Client: The target is ferrous iron transport protein A from Chlorobiaceae: MKLSELKAGDRAEVTSVAAEPAVRRRLMDLGLVRGAKLKVLRFAPLGDPIEVNCNGMLLTMRRNEAEGITVHILAGDEGHPHGWPGFRRRHRFGKRA

The starting nanobody, numbered sequentially along its chain, is: QLQLQESGPGLVKPSETLSLTCTVSGGSIDLNNYLWGWIRQPPGKGLEWIGHIGKGRSTEYNPSLENRVTISVDTSKNQFSLKLSSVTAADTAVYYCARGSRLRDSSIIILGYYRGQGTLVTVSS

Here is the predicted structure of the unmutated complex.
């Protein structure tokens, strides 16, 4: 199913990402890849944009962009991405600034 | 290299204003190319976007908070700040400052890839 079809609070695992090549590459560099876990945080009042937590990042995107991301829904705690505490250990990502 | 560090009181009384400062080092606050913002996580709950400031000092705030939130930047001190007025116990959370960006050729915004370690703010009498 597509990320755009989820509800606030849903947890899911990414199975594929379709986007313009440059955008897709950037999303993949940020960890939005097959197997990445995400949680839908909210939809704006008109259902667009969609906010998700992926790998401790907040991502906002329009519905048409979320339609390019294929996922499967996860139950219980297995879909919980590491929250902000996980970034306290400071991954090597931080030195790319 | 880029580092963000939150500072401010860890305890705030109800009805008062929560005030936090983010000090940026290892790089400068570049409003033209990046977004600078705040995210929080209440105990046992998910992440919540608070808001960010970007190009032209334009601000975007979470609609559920926008009446109480002010984000500002002081480029001379390489700092940006959060003020959240009229706090209640529901505002108790770990607060993070973060740098974000808009991905080119899309409307996708990311916030939190580069962020501070977080600071707990407790609202209690």
């Amino acid at each position: 199913m597509k990320l755009s079809e989820l509800k606030a609070g849903d947890r899911a695992e990414v199975t594929s990402v379709a986007a313009e090549p440059a955008v897709r590459r950037r999303l993949m560099d940020l960890g939005l890849v097959r197997g990445a876990k995400l949680k839908v945080l909210r939809f704006a009042p008109l259902g667009d944009p969609i906010e998700v937590n992926c790998n401790g990042m907040l991502l906002t995107m329009r519905r048409n962009e979320a339609e390019g991301i294929t996922v499967h829904i996860l139950a219980g705690d297995e879909g919980h991405p590491h929250g902000w505490p996980g970034f306290r250990r400071r991954h090597r990502f931080g030195k790319r600034a | 290299q880029l580092q963000l560090q939150e500072s401010g009181p860890g305890l705030v009384k109800p009805s008062e204003t929560l005030s936090l400062t983010c000090t940026v080092s290892g790089g400068s606050i570049d409003l033209n190319n990046y977004l600078w913002g705040w995210i929080r996580q209440p105990p046992g709950k998910g992440l919540e976007w608070i808001g960010h400031i970007g190009k032209g000092r334009s601000t975007e705030y979470n609609p559920s908070l926008e009446n109480r939130v002010t984000i500002s930047v002081d480029t001379s001190k390489n700092q940006f700040s959060l003020k959240l007025s009229s706090v209640t116990a529901a505002d108790t959370a770990v607060y993070y400052c973060a740098r974000g960006s808009r991905l080119r050729d899309s409307s996708i915004i990311i916030l939190g890839y580069y962020r501070g370690q977080g600071t707990l703010v407790t609202v209690s009498s």

Consultant: All structures and binding effects discussed here are computed predictions rather than measurements.

Client: The first design makes Ser107Gly and Leu111Arg in the binder's CDR3 loop. Ser107 rests against target Arg62 and hydrogen-bonds to target Glu65, while Leu111 pairs backbones with target Leu58. True or false: these mutations would favor binding.

Consultant: False; they are predicted to disfavor it. No reliable binding arrangement emerges, so there are no new contacts to interpret, and neither mutation can be blamed alone.

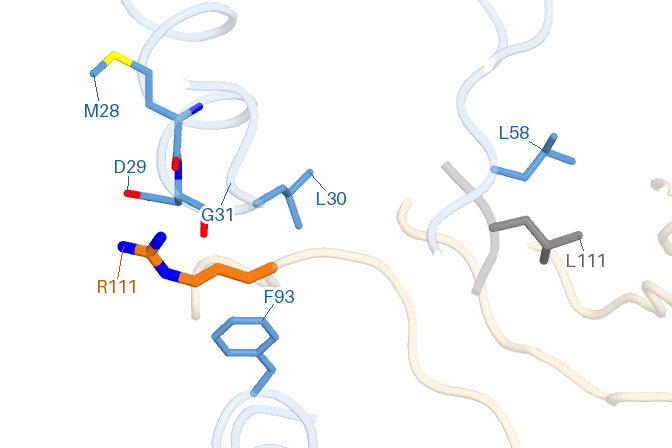
Leu111Arg is overlaid on the earlier pose near target Leu30 and Leu58, with the old side chain gray, the new one orange and target residues blue. These views use one predicted model apiece and draw its polar contacts as dashes; the text counts only contacts that most of the models share.

Client: Again from the start, take Ile108Leu with Leu111Tyr. Binder Ile108 nestles against target Leu27, Met61 and Glu65, and Leu111 has its backbone bond to target Leu58. Would this variant bind less well?

Consultant: Yes, it is predicted to, and its placement is uncertain. Leucine branches differently from isoleucine and tyrosine adds bulk, so either could upset the fit.

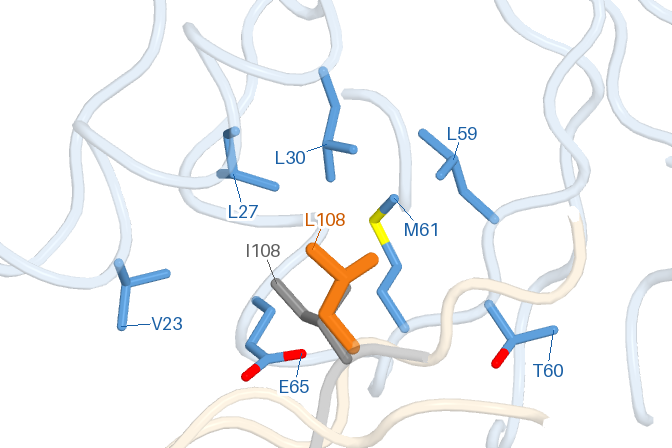
Ile108Leu is shown among target Leu27, Met61 and Glu65.

Client: Binder Ile110 touches target Leu30 and Leu59, next to Leu111's backbone pairing. If Ile110Asn and Leu111Phe went in, would the complex be more or less stable?

Consultant: Less stable, by prediction, with no dependable pose. A polar amide may be unwelcome between two leucines, although this pair cannot separate that from the phenylalanine's effect.

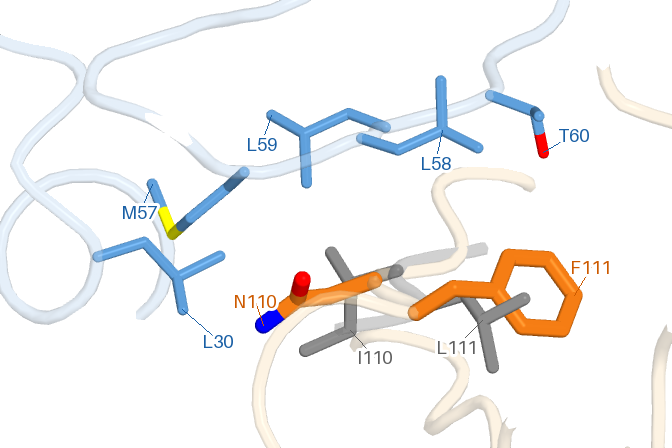
Ile110Asn and Leu111Phe are shown beside target Leu30, Met57, Leu58 and Leu59.

Client: Ile108Tyr alone replaces the binder side chain lying against target Leu27, Met61 and Glu65. Rate it as positive, negative or null for affinity.

Consultant: Negative, most likely, as the predicted complex is poorer and its geometry unclear. Isoleucine fits where the target's helices meet a strand, and a large aromatic ring probably needs more room than that spot offers.

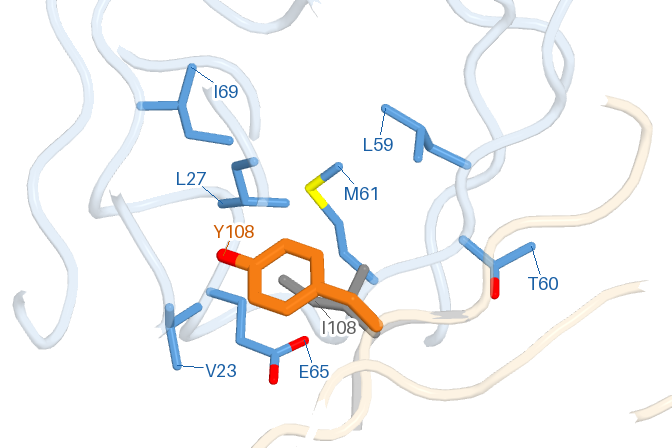
Ile108Tyr is shown with target Val23, Leu27, Met61 and Glu65.

Client: Arg104, also in CDR3, only grazes target Val23. Does Arg104Phe impair binding?

Consultant: Yes, predicted binding is impaired, and the binder cannot be placed with confidence. Arginine's slight contact doesn't explain this result.

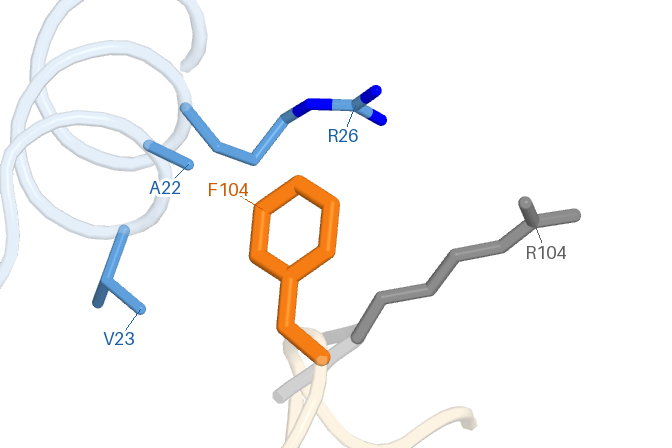
Arg104Phe is shown near target Ala22, Val23 and Arg26.

Client: Arg99, at the base of CDR3, has no lasting contact with the target. True or false: Arg99Tyr would favor binding.

Consultant: False; predicted binding is about the same. Tyrosine finds no steady partner either, while the binder shifts and its framework Leu47 loses touch with target Asn53. The starting sequence remains the best design so far.

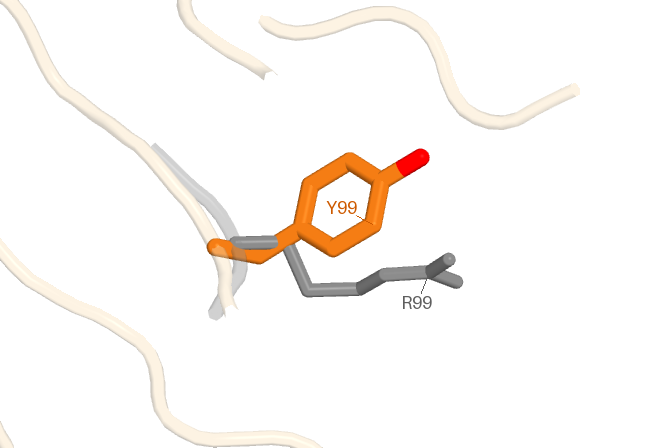
Arg99Tyr is shown with the old binder overlaid on the new pose and no target residue close enough to draw.

Client: Now take Ile110Asn alone, removing the isoleucine that meets target Leu30 and Leu59. Would it bind less well than the best design so far?

Consultant: Yes, less well in the prediction, and without a trustworthy pose. Asparagine is therefore unfavorable even without Leu111Phe, plausibly because its amide would give up water for a greasy surface offering few hydrogen bonds.

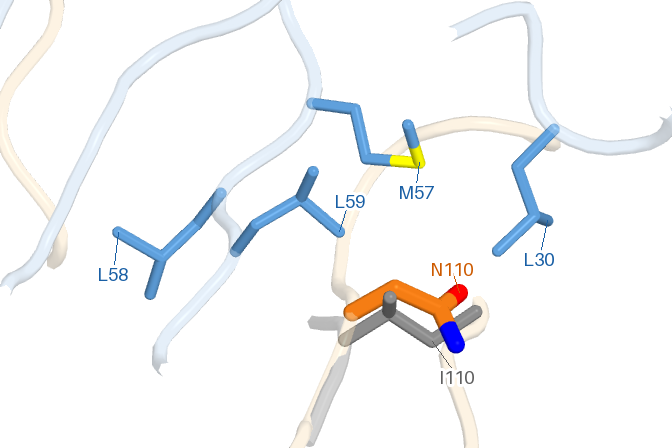
Ile110Asn is shown facing target Leu30, Met57 and Leu59.

Client: Asp105 in CDR3 just brushes target Val23. If Asp105Gly went into the binder, would the complex be more or less stable?

Consultant: More stable, as modelled, so this becomes the best design so far. Glycine makes the same faint contact, which leaves the gain unexplained. Its flexible backbone may let the loop turn more comfortably.

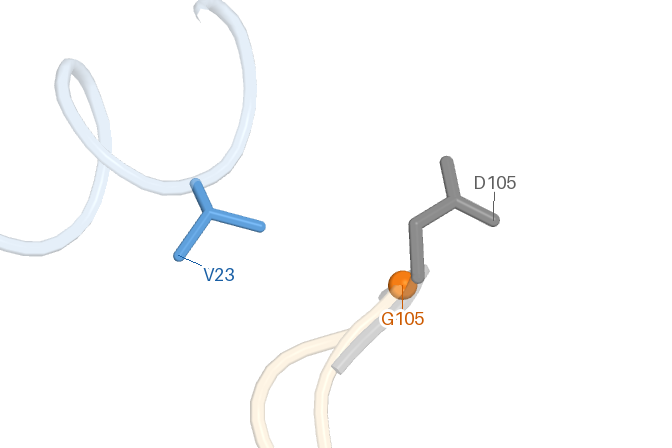
Asp105Gly is shown next to target Val23.

Client: With Gly105 kept, the next mutation is Ser101Glu, at a CDR3 serine with no consistent target contact. Is it positive, negative or null for affinity?

Consultant: Positive, most likely, and the predicted gain is large. Glu101 forms a salt bridge with Arg26 on a target helix, the pose shifts, and binder Ile110 picks up target Met57. The longer, negative side chain apparently reaches a positive charge that serine leaves unused. This mutation is carried forward too.

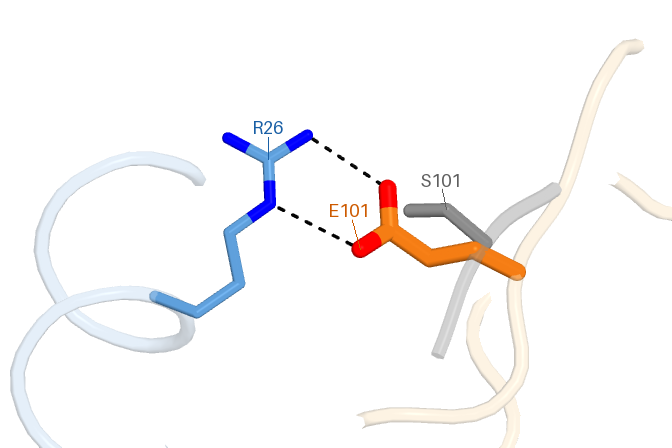
Ser101Glu is shown with target Arg26, with the old binder overlaid on the new pose.

Client: Binder Ser107 still leans on target Arg62 and bonds to target Glu65 through both side chain and backbone. Does Ser107Gly alone impair binding?

Consultant: No; predicted binding is left about intact. Glycine keeps the backbone bond to Glu65, though serine's other contacts go and binder Ile108 loses target Met61. The hydroxyl seems dispensable here. That casts suspicion on Leu111Arg in the first design, but the surrounding sequence has changed since. With no gain, Ser107 stays.

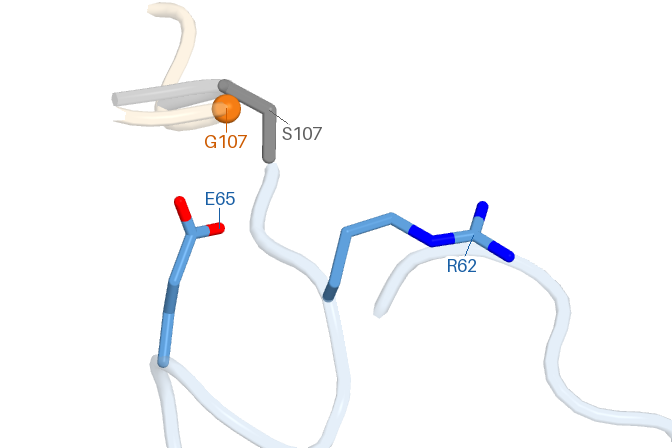
Ser107Gly is shown beside target Arg62 and Glu65.

Client: Binder Ile109 shares a backbone hydrogen bond with Thr60 on the target's strand. True or false: Ile109Thr would favor binding.

Consultant: False; binding is expected to be essentially unaffected. Threonine keeps that bond, while the binder shifts and framework Arg115 gains contact with target Trp84. A backbone interaction can probably accept either of these similarly branched side chains. Ile109 is retained.

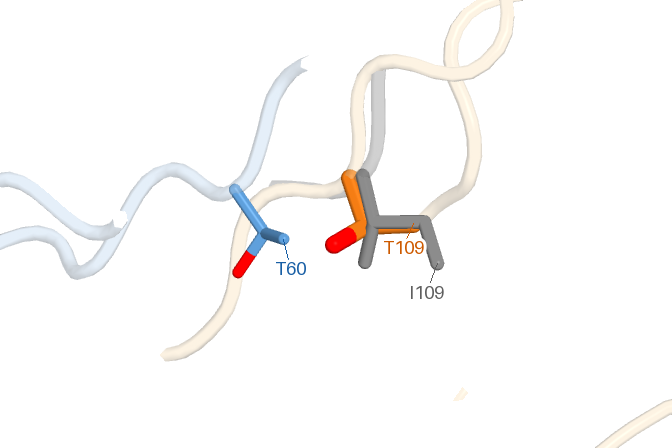
Ile109Thr is shown alongside target Thr60.

Client: Tyr113 in CDR3 lies against target Leu30 and Met57. Would the Tyr113Arg variant bind less well than the best design so far?

Consultant: Yes, predicted binding is weaker. In a shifted pose, arginine still reaches both residues, but its positive charge comes close to target Arg26. Repulsion is a likely cost, perhaps along with losing the flat ring.

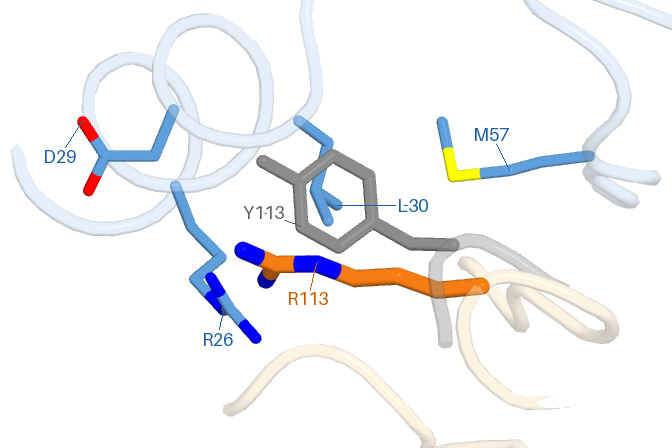
Tyr113Arg is shown among target Arg26, Asp29, Leu30 and Met57.

Client: Binder Ile110 now contacts target Leu30, Met57 and Leu59, and Leu111 pairs backbones with target Leu58. If Ile110Ala and Leu111Val went in together, would the complex be more or less stable?

Consultant: More stable, by prediction, and both are carried forward. Ala110 touches only Met57, and Val111 keeps the backbone bond, so the contacts don't explain the gain. Valine's preference for strand geometry might help, or alanine might let the chains settle together without the polarity that asparagine brings. Neither mutation can take the credit alone.

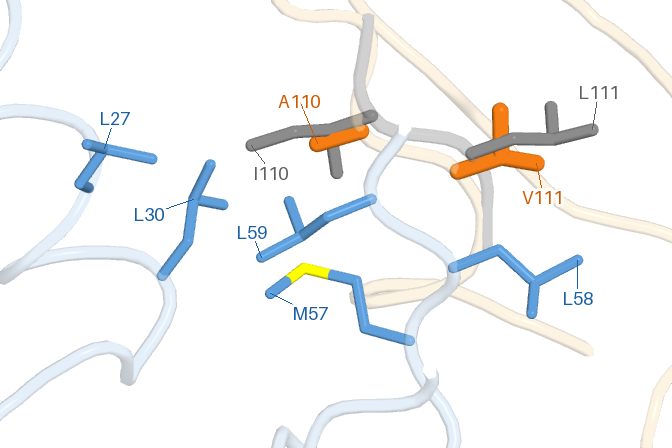
Ile110Ala and Leu111Val are shown with target Leu30, Met57, Leu58 and Leu59.

Client: On that background, Tyr113Trp changes the binder ring that covers target Leu30 and Met57. How would you rate it for affinity: positive, negative or null?

Consultant: Negative, most likely, with a large predicted loss. Tryptophan keeps Leu30 but loses Met57, the binder moves, and framework Arg115 parts from target Gly56. The larger ring probably cannot sit as tyrosine does and displaces its neighbors.

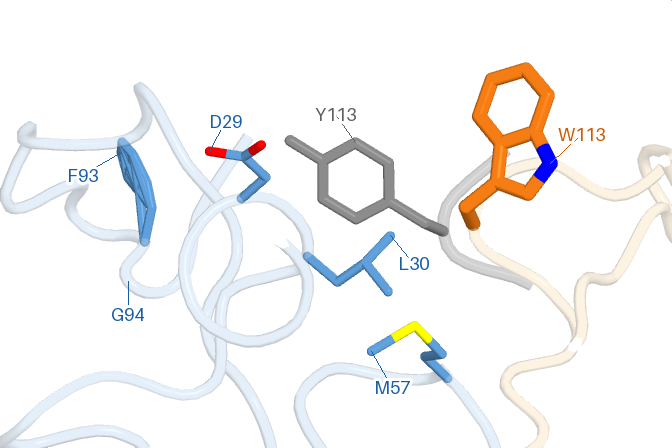
Tyr113Trp is shown near target Asp29, Leu30, Met57 and Phe93.

Client: Leu103 in CDR3 presses against the target helix at Arg26 and Leu27. Does Leu103Ile impair binding?

Consultant: No; computed binding is about the same. Isoleucine keeps target Arg26 and trades Leu27 for Val23, so one hydrophobic contact seems to compensate for another. Leu103 stays.

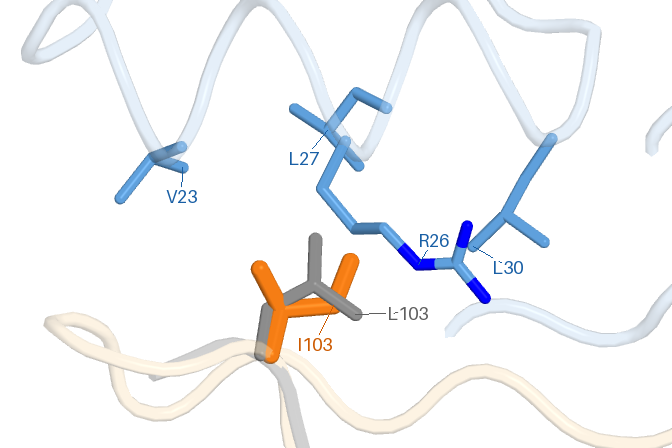
Leu103Ile is shown against target Val23, Arg26 and Leu27.

Client: Leu103Asn replaces that same leucine beside target Arg26 and Leu27. True or false: it would favor binding.

Consultant: False; it is predicted to disfavor binding strongly, leaving no convincing pose. Asparagine is roughly leucine's shape but polar. Since isoleucine is tolerated, hydrophobic character probably matters more here than exact branching.

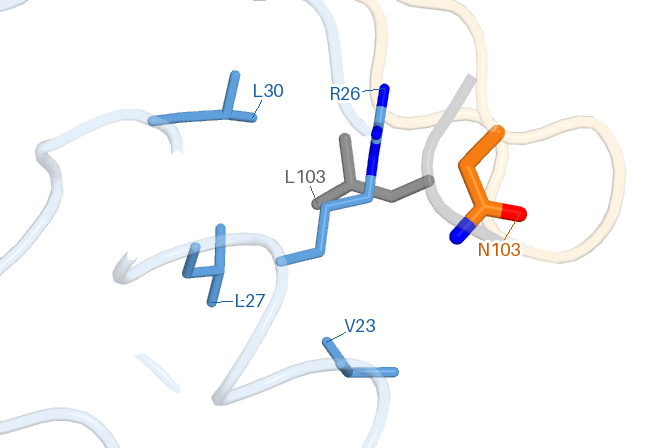
Leu103Asn is shown with target Val23, Arg26, Leu27 and Leu30.

Client: Which design comes out best overall?

Consultant: The one carrying Ser101Glu, Asp105Gly, Ile110Ala and Leu111Val, which is predicted to bind far better than the start, with a confidently modelled interface. Its sequence is: QLQLQESGPGLVKPSETLSLTCTVSGGSIDLNNYLWGWIRQPPGKGLEWIGHIGKGRSTEYNPSLENRVTISVDTSKNQFSLKLSSVTAADTAVYYCARGERLRGSSIIAVGYYRGQGTLVTVSS

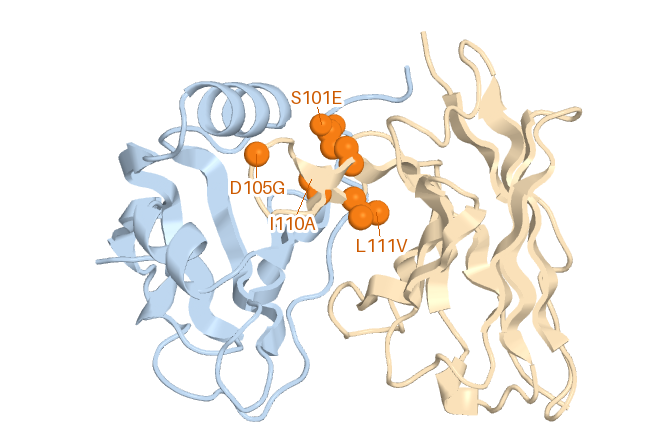
The whole final complex is shown with the target pale blue, the binder pale orange and the side chains that differ from the start as orange spheres.

Client: What does this target want from a binder?

Consultant: The predictions favor a CDR3 that runs along the target's strand while covering the neighboring helix. Binder positions 109 and 111 pair backbones with target Thr60 and Leu58, and position 107 bonds to target Glu65. Serine or glycine serves at 107, and isoleucine or threonine at 109, while the compact pair Ala110 and Val111 is preferred. Framework Ile39, Leu47 and Arg115 add contacts around target Gly56 and Leu58.

On the helix side, they favor glutamate at binder position 101 to meet target Arg26, leucine or isoleucine at 103, isoleucine at 108 against target Leu27, and tyrosine at 113 across target Leu30 and Met57. Binder Arg104 and Gly105 are favored too, for reasons their contacts don't reveal.

They argue against polar asparagine at 103 or 110, phenylalanine at 104, oversized rings such as tyrosine at 108 or tryptophan at 113, and a positive charge at 113 beside target Arg26.